Client: The target is a tail fiber assembly protein from Enterobacterales.

Target sequence: MKVIVYIENDNACVMSIAPGIDMSIEDIAARDVPEGCEWVVVDTKSLPSNKLQETWAIVDGTVVVDSAKMNAHLIAQAENKKAELLALFWSSTANWRLDMQLDDISDKDKENLKSWILWRKNVETVDTSSASEKNPAIFPEAPAD

Starting binder: MSIDVETVDEDGTIKVLQMKIVEEDGKYVRLALEDEDGNINEFYAPNKGMSPEEYVKEYKKLV

Modelled complex:
Amino acid sequence: MKVIVYIENDNACVMSIAPGIDMSIEDIAARDVPEGCEWVVVDTKSLPSNKLQETWAIVDGTVVVDSAKMNAHLIAQAENKKAELLALFWSSTANWRLDMQLDDISDKDKENLKSWILWRKNVETVDTSSASEKNPAIFPEAPAD
Amino acid sequence: MSIDVETVDEDGTIKVLQMKIVEEDGKYVRLALEDEDGNINEFYAPNKGMSPEEYVKEYKKLV
Repeated sequence: MKVIVYIENDNACVMSIAPGIDMSIEDIAARDVPEGCEWVVVDTKSLPSNKLQETWAIVDGTVVVDSAKMNAHLIAQAENKKAELLALFWSSTANWRLDMQLDDISDKDKENLKSWILWRKNVETVDTSSASEKNPAIFPEAPAD
Repeated sequence: MSIDVETVDEDGTIKVLQMKIVEEDGKYVRLALEDEDGNINEFYAPNKGMSPEEYVKEYKKLV
């Protein structure tokens, strides 16, 4: 099956045509792809296997995964994960941090808080800006329980 | 306006698509779908006066 792929604002969009449309796919692309956008007609079997159209680019009349776009996706993904884990620290330690501030914390809870603080510091040191396919960002596992 | 449409993928997982009619005339309809990964796909179909769910079911290969 043939489809139109066009790039708008650095993102790939896919346009498909159902049976029974009396226009050629090229006429539809010429009419409806936004002015100034690069586009191609390709077979769906030639599309990249990843489902991340934001990483796609048109090269020599084909659709490929662009390495720079893929790395940008991985950086954003790593940034989101880091923010999620730091939020987990604050939510998971809230009562222990209050008890410590009031000088009313058990030895067990104090040790749990210390291990979470160490973990948070390790999360903070992860360099998300260097994430790539070859060097993915790796985050430490949160303390058990 | 967008609406949520549920569909079942090849391995039986339910996925939710945000669907919008972009253009409609007497001959055909142009529909936009956004998946959970944020991918935007459009398709042209003959105007059959169907609901969004009916278009997705009829034209599952284009979705």

Consultant: Every structure and effect here is computed rather than measured, with outcomes resting on how a predicted interface is rated.

Client: What does N39Q+P46I do?

Consultant: It scores far below the starting binder. N39, on binder strand 4, hydrogen-bonds to the backbone of target K51 and Q53, whereas the longer glutamine finds no lasting partner. Further along that strand, I46 meets target A18 instead of I21, and the binder settles differently, with altered backbone pairing.

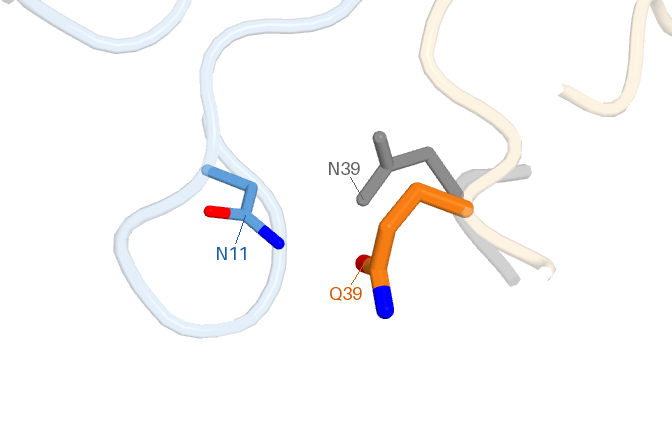
N39Q near target N11, with the old binder laid onto the new pose; the old side chain is gray, the new orange and the target blue. Each close-up shows one of several predicted models, with close polar atoms joined by dashes; the text goes by what most predictions agree on, which may be fewer bonds.

Client: And D37E+L62I?

Consultant: The pair is predicted to be neutral, so the starting binder remains the parent. The longer loop residue E37 only grazes target K51 and L52. On the binder's helix, I62 keeps leucine's contacts with target M1 and A18 but loses S16.

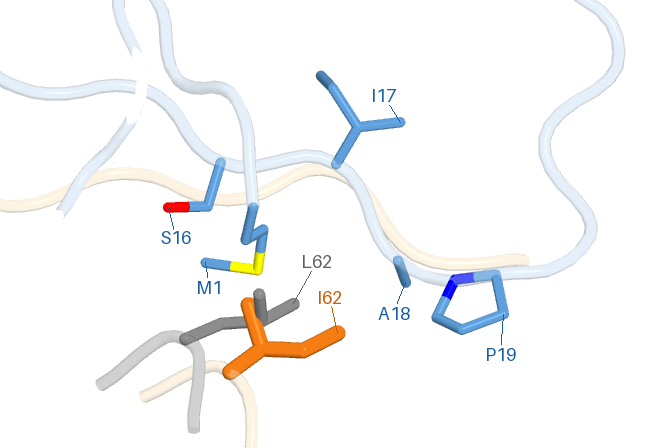
L62I with target M1, S16, A18 and P19.

Client: What about I40K+N41F?

Consultant: This design is favored by the calculation and becomes the parent. K40 keeps the backbone hydrogen bond to target Q53, rests against C13 and adds backbone pairing with V14. F41 gives up asparagine's bond to Q53 and makes only slight contact. Binder E23 also gains a salt bridge to target R31. Fuller strand pairing may help, though neither replacement is isolated.

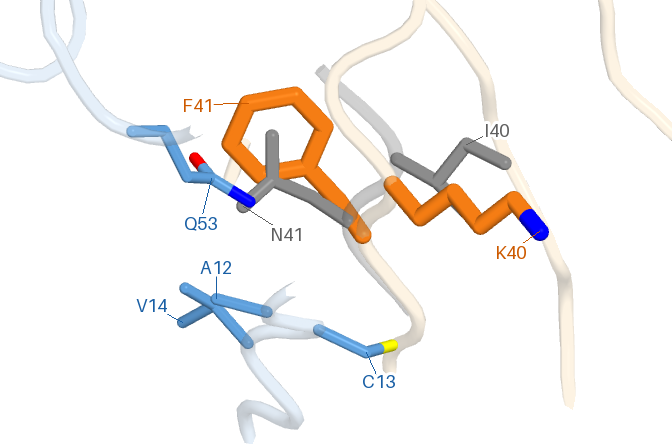
I40K+N41F with target C13, V14 and Q53.

Client: How does R30K+E42M fare?

Consultant: It scores below the parent. R30, on binder strand 3, forms a salt bridge with target D32, which lysine hardly reaches despite carrying the same charge. M42 preserves backbone pairing with target V14 and S16 while trading side-chain contact with C13 for M15. The lost bridge is a plausible cost.

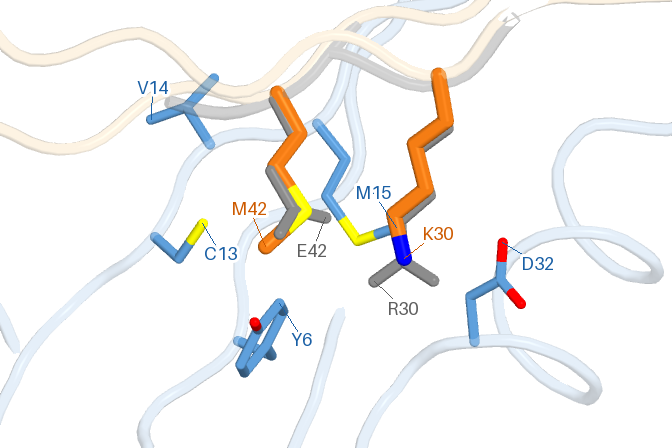
R30K+E42M with target C13, V14, M15 and D32.

Client: What happens with Y28N+Y59I?

Consultant: The calculation strongly disfavors it. Y28, on binder strand 3, lies against target I21 and M23 and hydrogen-bonds to R31; the small asparagine merely brushes I21. In the helix, I59 loses tyrosine's contact with target A18. Both salt bridges disappear too, suggesting that removing these rings loosens the surrounding interface.

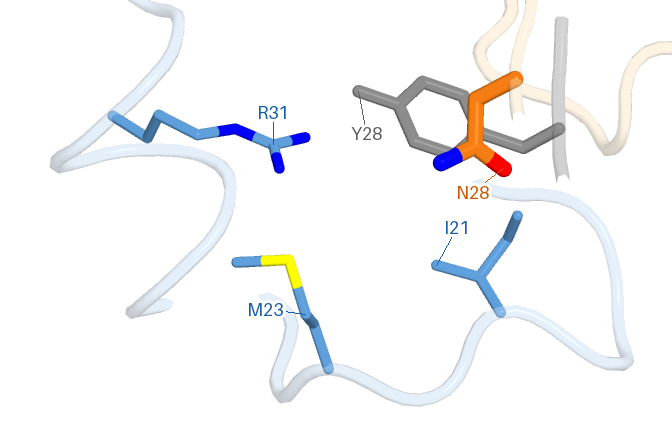
Y28N with target I21, M23 and R31.

Client: And I3V+E58A?

Consultant: It scores above the parent and is carried forward. Neither position, in binder strand 1 and the helix respectively, touches the target consistently before or after, so contacts do not explain the gain.

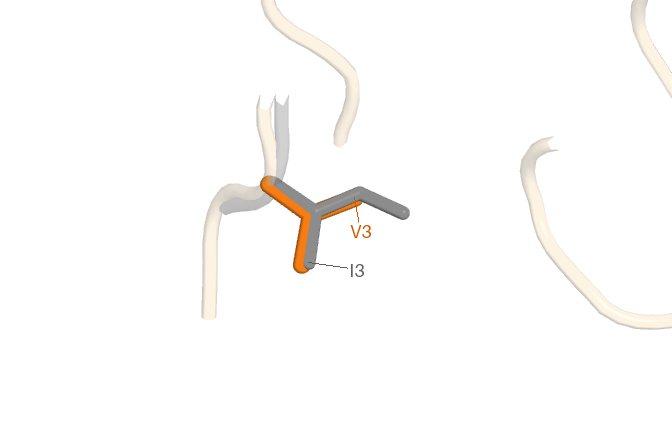
I3V, with no target residue close enough to draw.

Client: What comes of N39H+F41W+P46S?

Consultant: These replacements are predicted to be deleterious. H39 exchanges asparagine's bonds to the target's K51 and Q53 backbone for bonds to N50 and E54. W41 moves from target Q53 to V14, and the polar S46 retains little of proline's contact with I21. The new interactions apparently fail to repay those lost.

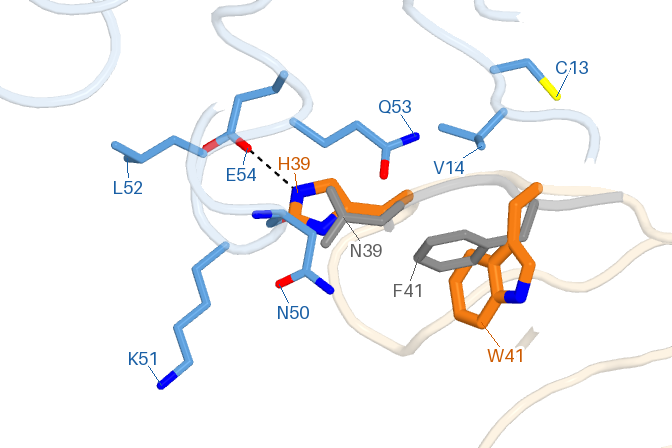
N39H+F41W with target V14, N50, K51, Q53 and E54.

Client: What about Y28H+K40I+L62I?

Consultant: That design falls far below the parent. H28 touches target I21 but loses tyrosine's contacts with M23 and R31, and both salt bridges vanish. I40 keeps all of lysine's contacts, while I62 keeps leucine's and adds a backbone bond to target S16. That leaves position 28 as the likeliest cause.

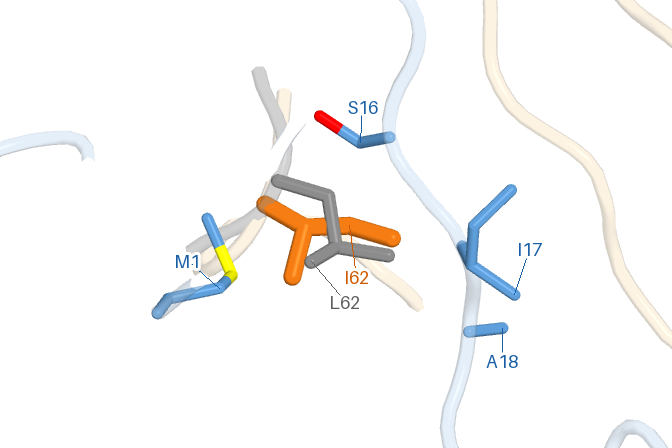
L62I with target M1, S16 and A18.

Client: And N39Q+F43T+P46I?

Consultant: It is strongly disfavored by the calculation. The parent's N39 bonds to target K51 and Q53, F43 leans on S16, and P46 on I21. The variant cannot be placed reliably, so its new contacts are unknown.

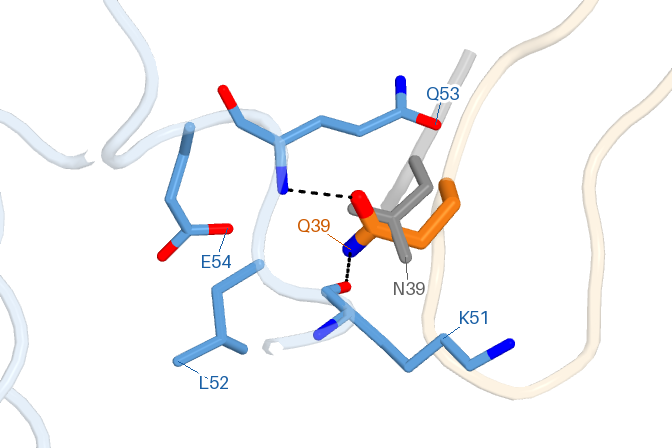
N39Q with target K51, L52, Q53 and E54.

Client: How does N39V+E42K+Y44R do?

Consultant: The prediction is strongly deleterious. Valine cannot make N39's side-chain hydrogen bonds, although K42 keeps its backbone pairing and adds a bond to target Y6. Y44, on binder strand 4, sits among target M15, I21 and I28 and hydrogen-bonds to D32. Arginine forms a salt bridge with D32 but forfeits that hydrophobic packing and approaches the positive R31, probably a poor exchange.

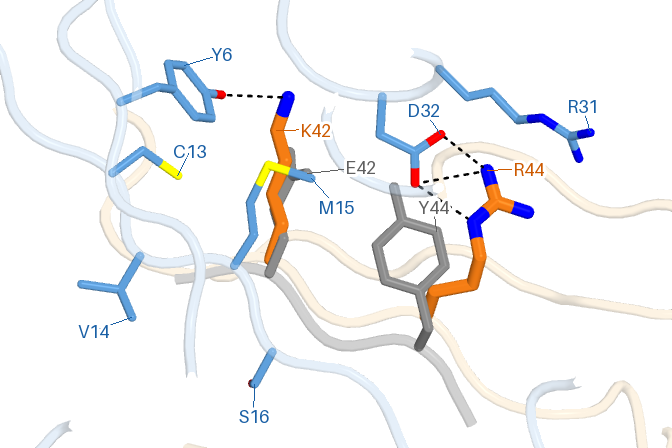
E42K+Y44R with target Y6, M15, R31 and D32.

Client: What does Y28F+E42Q+F43Y do?

Consultant: It is predicted to be beneficial and becomes the parent. F28 stays against target M23 while losing the hydroxyl that bonded to R31, so that bond appears dispensable. The uncharged Q42 retains backbone pairing and adds contact with target M15. Y43 moves from target S16 to A18, which binder Y59 and L62 cease to touch. The credit cannot be divided among the three.

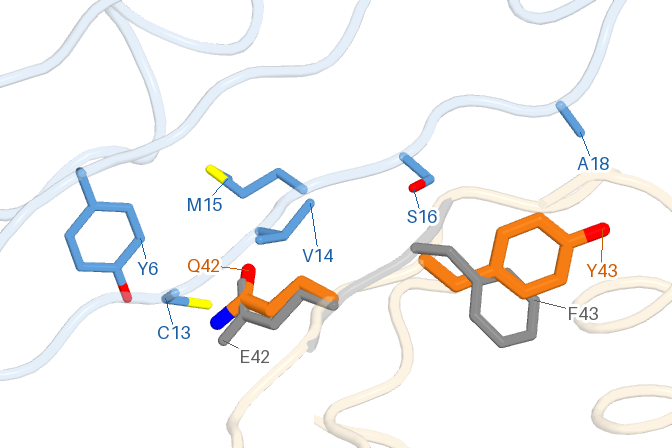
E42Q+F43Y with target V14, M15, S16 and A18.

Client: And F28W+L62I?

Consultant: This pair scores far below the parent. The larger W28 keeps target M23 and reaches R31, while I62 leaves M1 and only skims S16. Binder N39 loses its bonds to the target's K51 and Q53 backbone. Since L62I was part of a neutral design earlier, the bulkier ring is the stronger suspect.

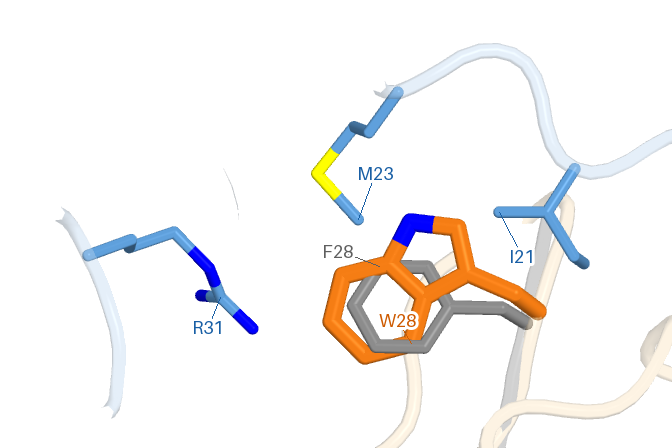
F28W with target I21, M23 and R31.

Client: What about K40H+Y44W?

Consultant: The calculation disfavors it heavily. In the parent, K40 pairs with target V14, and Y44 nestles among M15, I17 and I28 while bonding to D32. Tryptophan may be too bulky there, but the variant has no trustworthy placement to confirm that or to clear histidine.

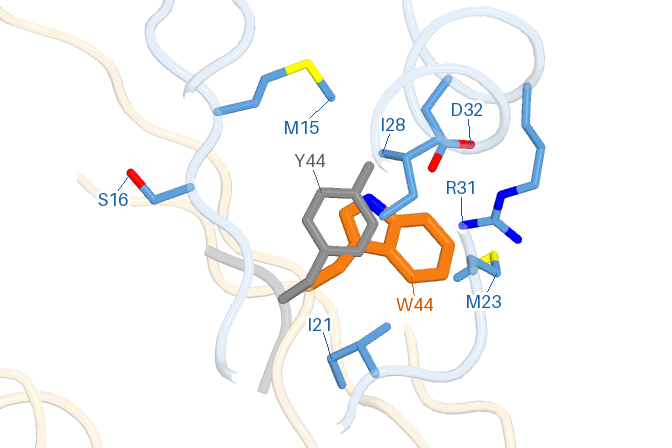
Y44W laid onto the parent's pose, with target M15, I28 and D32.

Client: How does E23Q+Y43V fare?

Consultant: It is predicted to be highly deleterious. Removing the charge from E23, on binder strand 2, ends its salt bridge with target R31, though it also relieves a like-charge approach to D32. The short V43 loses target A18 and scarcely meets S16. Either loss could matter, and binder N39 also drops its bond to target K51.

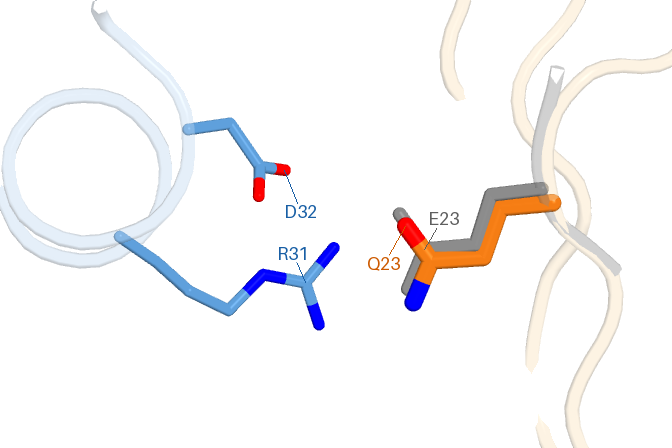
E23Q with target R31 and D32.

Client: And F28S+Y43G+Y44L?

Consultant: The design scores far below the parent. With three rings removed, S28 loses target M23 and G43 loses A18. L44 keeps backbone pairing and some hydrophobic contact, but neither touches target M15 nor bonds to D32. Intact pairing at 44 seems insufficient when so much side-chain surface goes.

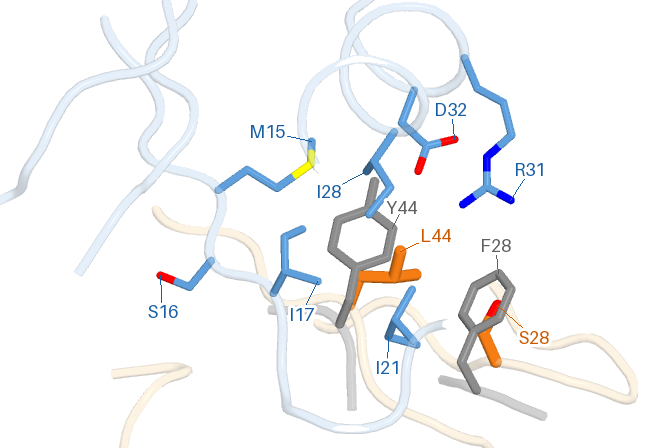
F28S+Y44L with target M15, I17, I21, I28 and D32.

Client: What comes of F28L+Y43F+L62E?

Consultant: It is sharply disfavored by the calculation. L28 fails to hold target M23, and the charged E62 leaves the hydrophobic M1 for P19. F43 still reaches target A18 and adds S16, so the other two replacements look more costly. The binder also repositions, losing R30's salt bridge to target D32.

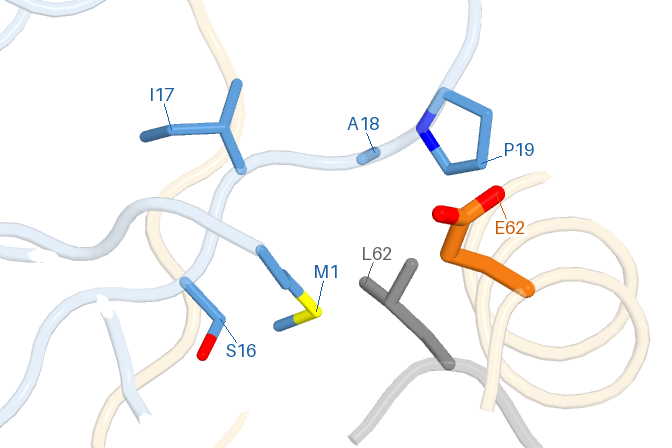
L62E with target M1, A18 and P19.

Client: What about E23Y+F28W+F41Y?

Consultant: A large deleterious effect is predicted. Y23 abandons the salt bridge to target R31, while W28 again touches M23 and R31, and binder N39 again loses its bond to target K51. Y41 keeps contact with target Q53 and adds a hydrogen bond, which apparently cannot compensate.

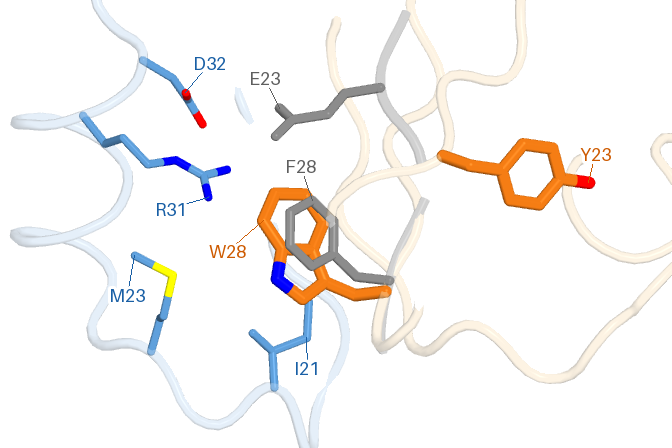
E23Y+F28W with target M23, R31 and D32.

Client: And N39V+K40S+Q42M?

Consultant: It scores below the parent. V39 touches target C13 but loses the bonds to K51 and Q53. S40 keeps its backbone bonds while losing C13, and M42 adds target Y6 and C13 to glutamine's contacts. Extra hydrophobic contact does not seem to make up for those losses.

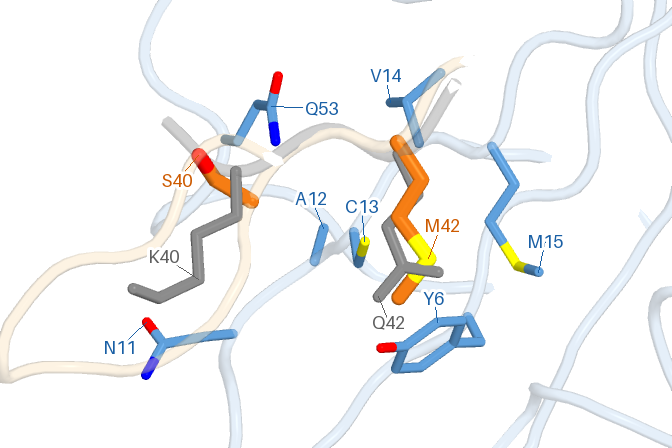
K40S+Q42M with target Y6, C13, V14, M15 and Q53.

Client: Which design is best overall?

Consultant: The one carrying I3V+Y28F+I40K+N41F+E42Q+F43Y+E58A. It scores far above the start, with a confidently predicted interface.

Final sequence: MSVDVETVDEDGTIKVLQMKIVEEDGKFVRLALEDEDGNKFQYYAPNKGMSPEEYVKAYKKLV

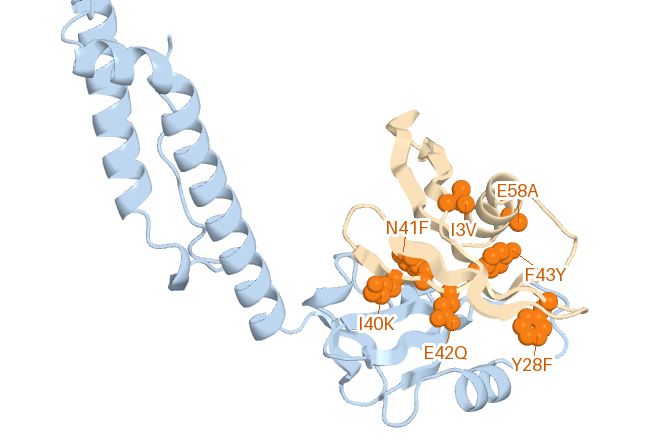
The final complex, with the target pale blue, the binder pale orange and side chains that differ from the start as orange spheres.

Client: What does this target want from a binder?

Consultant: The predictions favor a strand whose backbone, at binder positions 40, 42 and 44, pairs with target V14, S16 and A18. At one end, they favor N39 bonding to the backbone of target K51 and Q53. At the other, they favor Y44 lying among target M15, I17 and I28 with its hydroxyl available to D32, and P46 against I21.

Around that strand, the preferred binder has phenylalanine or tyrosine at 28 against target M23, rings at 41 and 43, and a hydrophobic residue at 62 near target M1. Binder E23 and R30 complement the charges of target R31 and D32.

Replacements came in groups, so individual preferences remain inferences. Still, the predictions argue against replacing N39, Y44 or P46, removing either salt bridge, shrinking 43, or putting tryptophan or a smaller side chain at 28.